User: The target is the MsrB domain of peptide methionine sulfoxide reductase MsrB/MsrA from Treponema pallidum.

Target sequence: MLANLQHLSDIQYRVTQQSATETPFKNEFWNSYQPGFYLDVVSGELLFLSEDKFDSGCGWPSFSAPAYARAVIEKEDRTHNMLRTEVRSRNANSHLGHVFKDGPPERGGLRYCINSAALRFVAR

Starting minibinder: NNDTPEERAIKQLMAGEMSKAVSVMKREIASREEELKKVGSTGTKAYLRRKIKSGKKIVRELEAAIPELLQ

All structures and binding effects here are computed, and would need confirming by experiment.

Binder Met18 rests against target Leu39. If you try Met18 to Leu, what outcome for binding do you anticipate?

Reply: Essentially no predicted change, so the parent sequence keeps Met18. Leucine touches target Leu39 and Leu46, while binder Ile10 loses contacts. Either hydrophobic side chain seems to suit this patch.

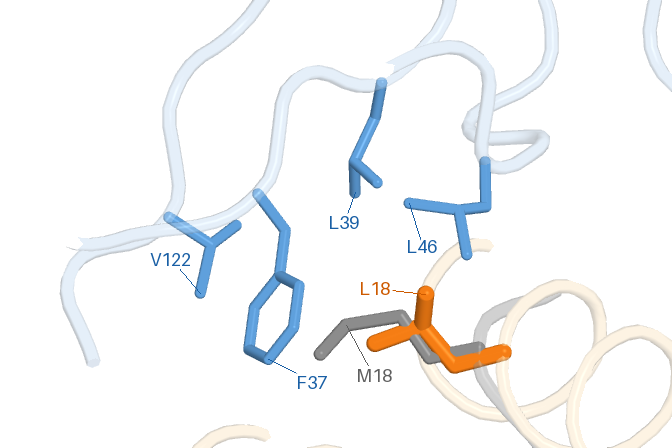
Met18 to Leu, with the old side chain gray, the new one orange, and target Phe37, Leu39, Leu46 and Val122 blue. Only one of the repeated predictions is pictured each time, with dashes for its possible hydrogen bonds; the text follows the consensus of the predictions, so the two can differ.

User: Binder Glu6 touches target His7. Suppose Glu6 to Trp is present. Is this predicted to be a poorer binder?

Reply: Yes, a far poorer one, and the change is dropped. No reliable bound arrangement emerges, so crowding by the large ring is only a guess.

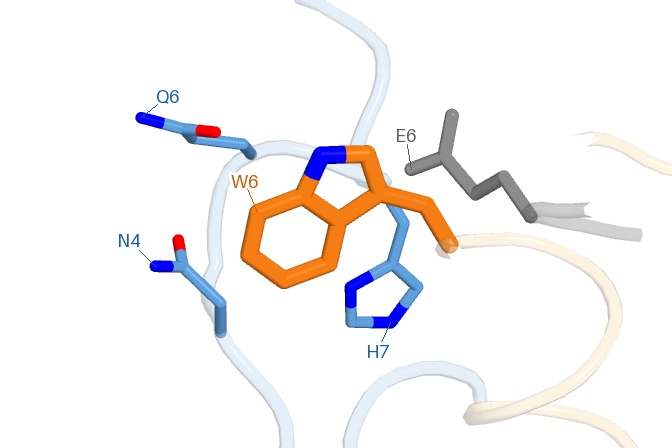
Glu6 to Trp near target Asn4, Gln6 and His7.

User: Say we engineer Glu6 to Leu at that same contact. Gain, loss, or no real change in predicted binding?

Reply: Gain, and Leu6 enters the parent sequence. It only grazes target Leu2, Gln6 and His7, while binder Leu13 reaches target Met1. These light contacts explain little, though shedding a charge without adding much bulk may help.

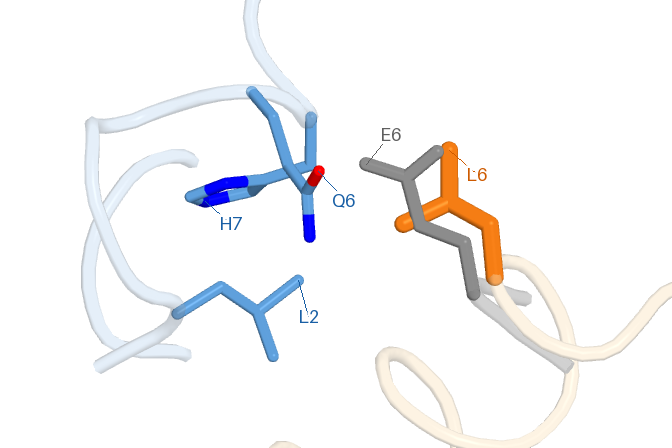
Glu6 to Leu near target Leu2, Gln6 and His7.

User: On the target, binder Ile10 touches His7 and Arg120, Leu13 touches Met1 and Ser43, Val24 touches Tyr68, and Leu62 touches Phe37 and Leu46. What do you anticipate from Ile10 to Trp, Leu13 to Gln, Val24 to Tyr and Leu62 to Val?

Reply: A predicted decline, so none is kept. Trp10 spreads over target Val42 to Gly44, Gln13 hydrogen-bonds to target Ser43's backbone, and Tyr24 reaches target Arg70. However, binder Val62, Met14 and Met18 lose target Leu46, Val122 and Leu39 respectively, which may outweigh those additions.

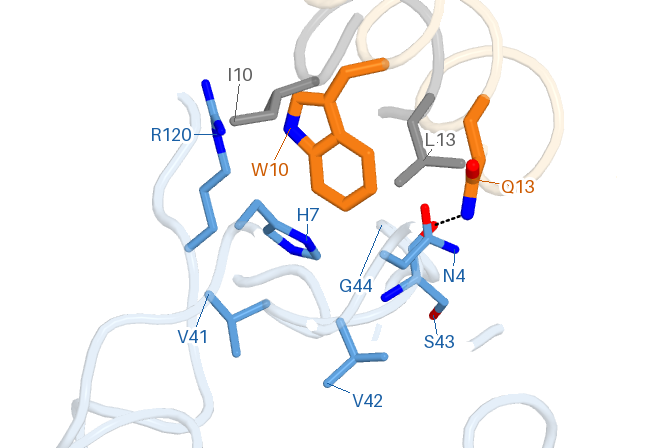
Ile10 to Trp and Leu13 to Gln near target His7, Val42, Ser43 and Arg120.

User: Binder Leu6 and Ile10 lie by target His7, Ile58 meets target Leu49, and Glu61 meets target Arg124. Suppose we make Leu6 to Thr, Ile10 to Gln, Ile58 to Val and Glu61 to Trp. Is poorer binding expected?

Reply: Yes, far poorer in the prediction, and the parent sequence stands. The binder cannot be placed with confidence. Reduced hydrophobic packing could contribute, but no single change can be blamed.

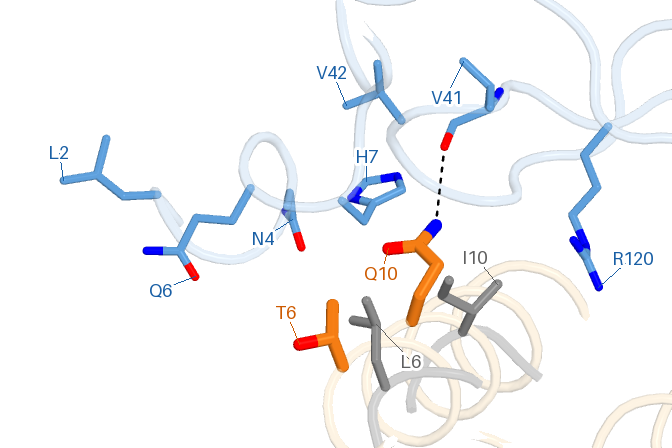
Ile10 to Gln and Leu6 to Thr near target Leu2, His7 and Arg120.

User: Binder Glu17 lies against target Gly44 and Glu45, Met18 against target Leu39, and Ala21 against target Leu46. Say we introduce Glu17 to Gly, Met18 to Leu and Ala21 to Thr. Gain, loss, or no real change?

Reply: A predicted gain, and all three carry forward. Leu18 adds target Leu46 and a backbone-to-backbone hydrogen bond with target Gly44. Thr21 hydrogen-bonds to target Leu46's backbone and touches target Tyr68. Gly17 makes little contact, but may let the helix settle closer while removing a negative charge beside target Glu45. This step does not separate their contributions.

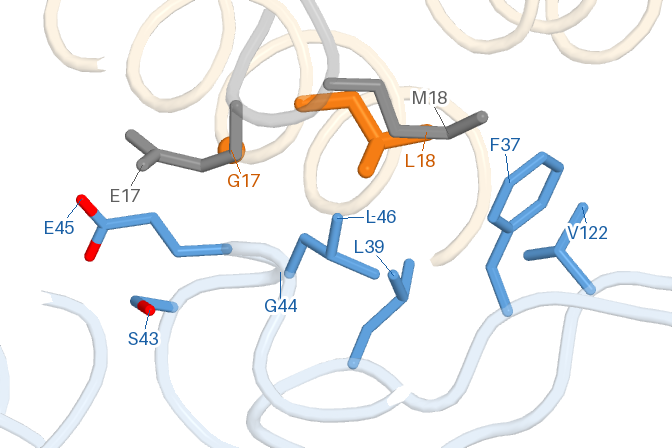
Met18 to Leu and Glu17 to Gly near target Leu39, Gly44, Glu45 and Leu46.

User: Binder Ile10 meets target Arg120, Thr21 and Met25 share target Tyr68, and Leu62 meets target Phe37 and Leu46. What would you expect from Ile10 to Gln, Thr21 to Tyr, Met25 to Trp and Leu62 to Trp?

Reply: A large predicted decline, so all are discarded. There is no dependable complex to inspect, but three big rings may overfill the interface.

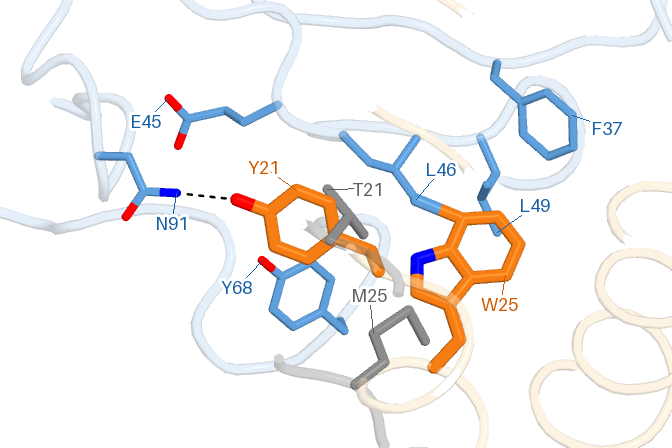
Thr21 to Tyr and Met25 to Trp near target Leu46, Leu49 and Tyr68.

User: Binder Thr21 and Leu62 touch target Leu46, Glu61 pairs with target Arg124, and Leu69 touches target Val122. Suppose the next step is Thr21 to Arg, Glu61 to Gln, Leu62 to Ile and Leu69 to His. Does modelled binding get poorer?

Reply: Yes, by a wide margin, and the parent sequence stays. No trustworthy placement results. Bulk at position 21 and a forfeited salt bridge are possible causes.

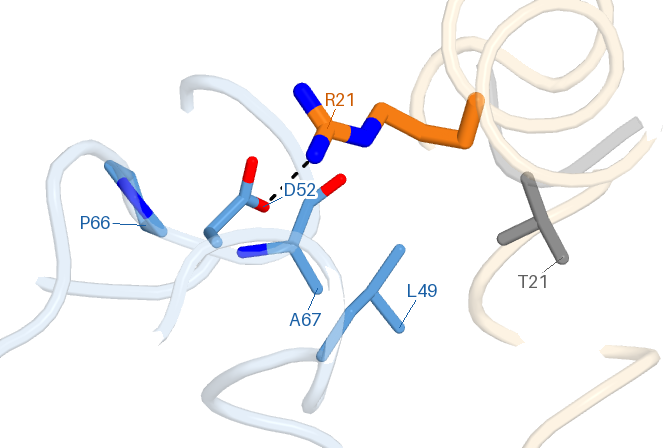
Thr21 to Arg, with the old binder laid onto the new pose, near target Leu49, Asp52, Pro66 and Ala67.

User: Binder Lys20 touches target Glu45 and Ile58 touches target Leu49, while binder Arg27 and Ser31 have no steady partner. Say we engineer Lys20 to Arg, Arg27 to Met, Ser31 to Glu and Ile58 to Thr. Gain, loss, or no real change?

Reply: A predicted gain, and all four join the parent sequence. Arg20 forms a salt bridge with target Glu45 and hydrogen-bonds to target Ser43's backbone, while Thr58 makes only glancing contacts. Target Arg70 now meets binder Val24 and Met27 and forms a salt bridge with Glu31. Binder Glu28 also engages target Tyr68 and Ala69. A more negative surface facing Arg70 plausibly helps, though no change is isolated.

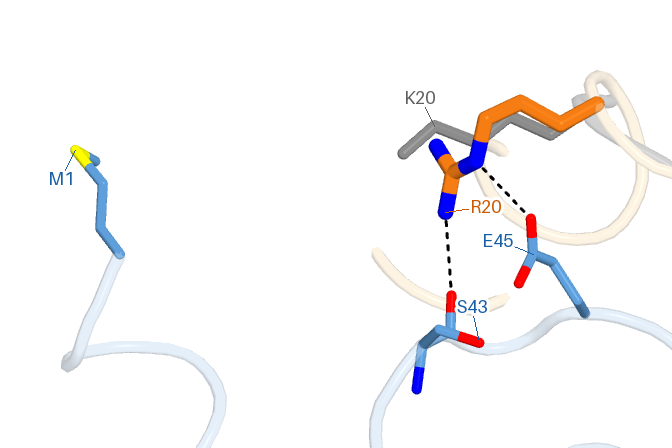
Lys20 to Arg near target Met1, Ser43 and Glu45.

User: If you try Arg20 to Tyr, replacing those bonds to target Ser43 and Glu45, what do you anticipate?

Reply: Essentially no change in predicted binding, and Arg20 stays. Tyrosine lies against target Glu45 and Asn91, suggesting the salt bridge is dispensable.

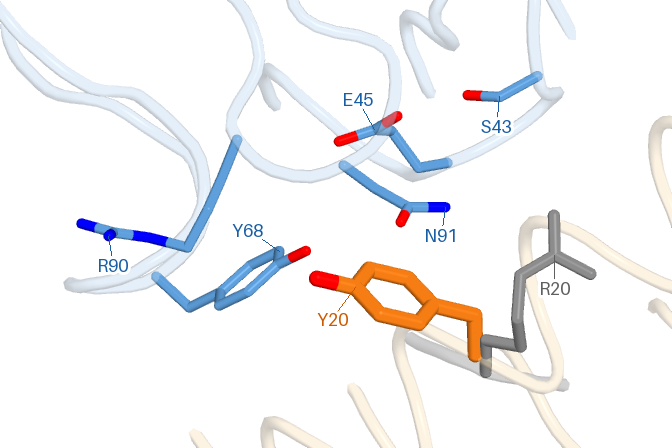
Arg20 to Tyr near target Ser43, Glu45 and Asn91.

User: Binder Leu13 covers target His7, Val42 and Ser43, Met14 covers target Leu39, Arg120 and Val122, and Arg20 pairs with target Glu45. Suppose Leu13 to Arg, Met14 to Ile and Arg20 to Ile are present. Is the binder poorer?

Reply: Yes, it is predicted to be, so none is kept. Arg13 hydrogen-bonds to the backbone of target Asn4 and Val42, and Ile20 touches target Glu45. However, Ile14 misses target Val122, and binder Leu18 loses target Gly44 and Leu46. The new polar bonds may not repay the lost packing.

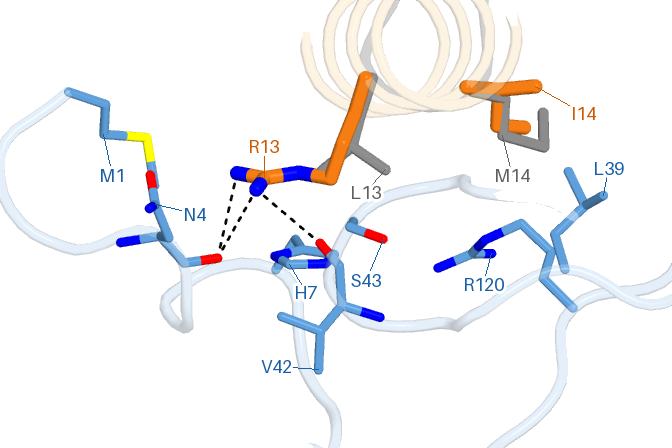
Leu13 to Arg and Met14 to Ile near target Asn4, Leu39, Val42 and Arg120.

User: Binder loop residues Asn2, Thr4 and Ser41 lack lasting target contacts, unlike Arg20. Say we combine Asn2 to His, Thr4 to Ser, Arg20 to Ile and Ser41 to Ala. Gain, loss, or no real change?

Reply: No real change is predicted, and the parent sequence stands. The loop positions remain uninvolved and Ile20 touches target Glu45, again suggesting that position 20 is tolerant.

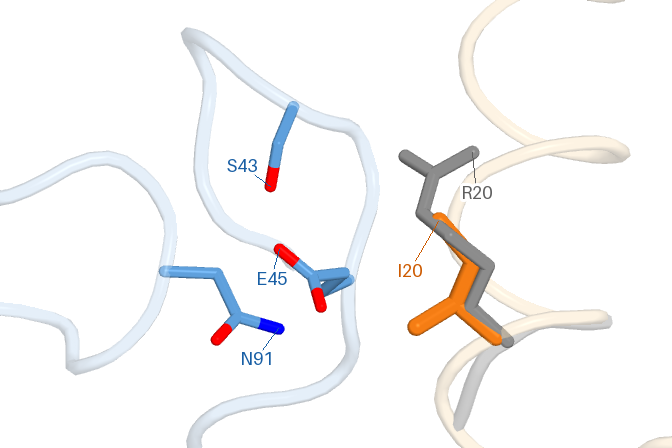
Arg20 to Ile near target Ser43, Glu45 and Asn91.

User: Binder Ile10 and Met14 share target Arg120, while binder Arg32 has no regular contact. What do you expect from Ile10 to Leu, Met14 to Ile and Arg32 to Tyr?

Reply: Essentially unchanged predicted binding, so these are not adopted. Leu10 and Ile14 keep their predecessors' partners, and Tyr32 brushes target Ala69. With Ile14 and Ile20 each tolerated elsewhere, Arg13 becomes the likeliest cause of the decline when those three are combined.

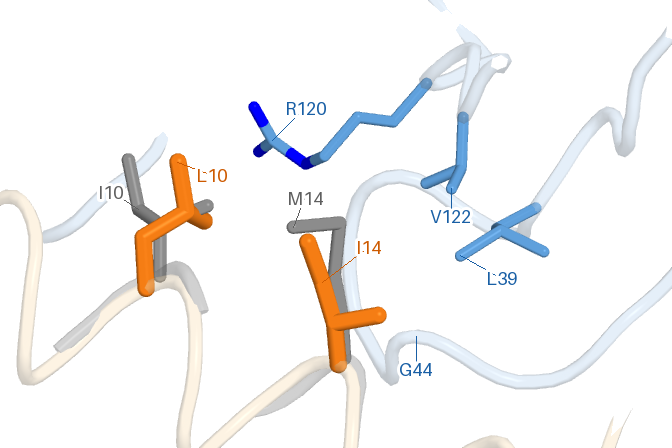
Met14 to Ile and Ile10 to Leu near target Leu39, Arg120 and Val122.

User: Binder Thr21 sits against target Leu46 and Tyr68, hydrogen-bonding to Leu46's backbone. Suppose Thr21 to Phe is present. Is predicted binding poorer?

Reply: Yes, far poorer, so Thr21 stays. Phenylalanine touches both residues but cannot make that hydrogen bond. The binder shifts, losing contacts with target Val42 and Val122 and its backbone bond to Gly44. The site probably needs a small residue, consistent with the steps containing Tyr21 or Arg21.

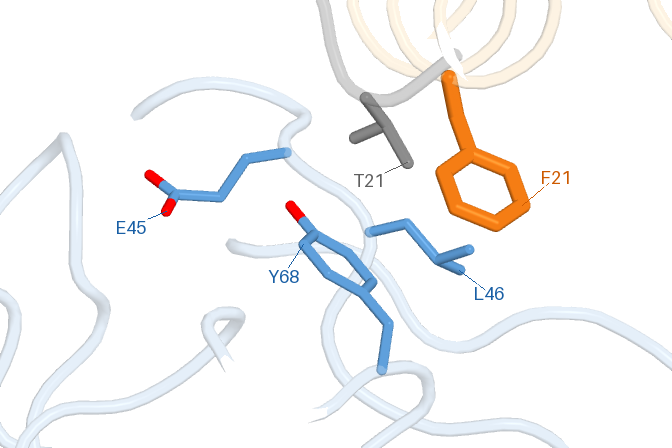
Thr21 to Phe near target Glu45, Leu46 and Tyr68.

User: Which design comes out best, and what does this target want?

Reply: The best carries Glu6 to Leu, Glu17 to Gly, Met18 to Leu, Lys20 to Arg, Ala21 to Thr, Arg27 to Met, Ser31 to Glu and Ile58 to Thr. It is predicted to bind far better than the start.

Its sequence: NNDTPLERAIKQLMAGGLSRTVSVMKMEIAEREEELKKVGSTGTKAYLRRKIKSGKKTVRELEAAIPELLQ

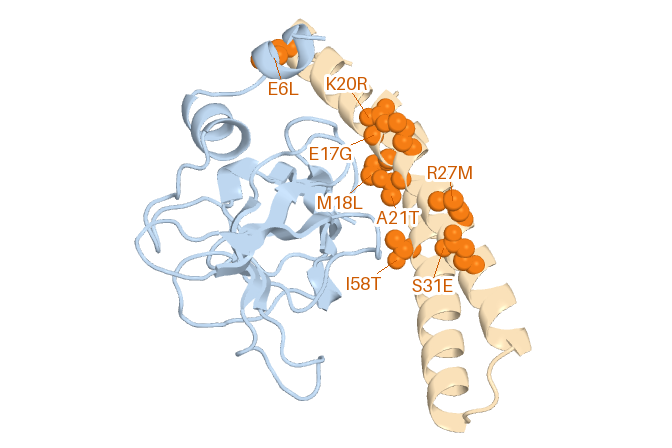
The final complex, with the target pale blue, the binder pale orange, and side chains that differ from the start as orange spheres.

The predictions favor medium-sized hydrophobic residues along the binder's first helix: positions 6 and 13 by target His7, 10 and 14 by Arg120, and 18 on Leu39 and Leu46. They favor small residues facing target Gly44 to Leu46, with glycine at 17 and a hydrogen-bonding threonine at 21.

Around target Tyr68 and Arg70, the favored design has nonpolar side chains at 24, 25 and 27 and glutamates at 28 and 31. On the second helix, binder Glu61 pairs with target Arg124 and Leu62 covers target Phe37. Position 20 accepts varied side chains.

The predictions argue most clearly against bulky rings at 6 and 21, and more tentatively against trading hydrophobic packing at 10 or 13 for polar side chains.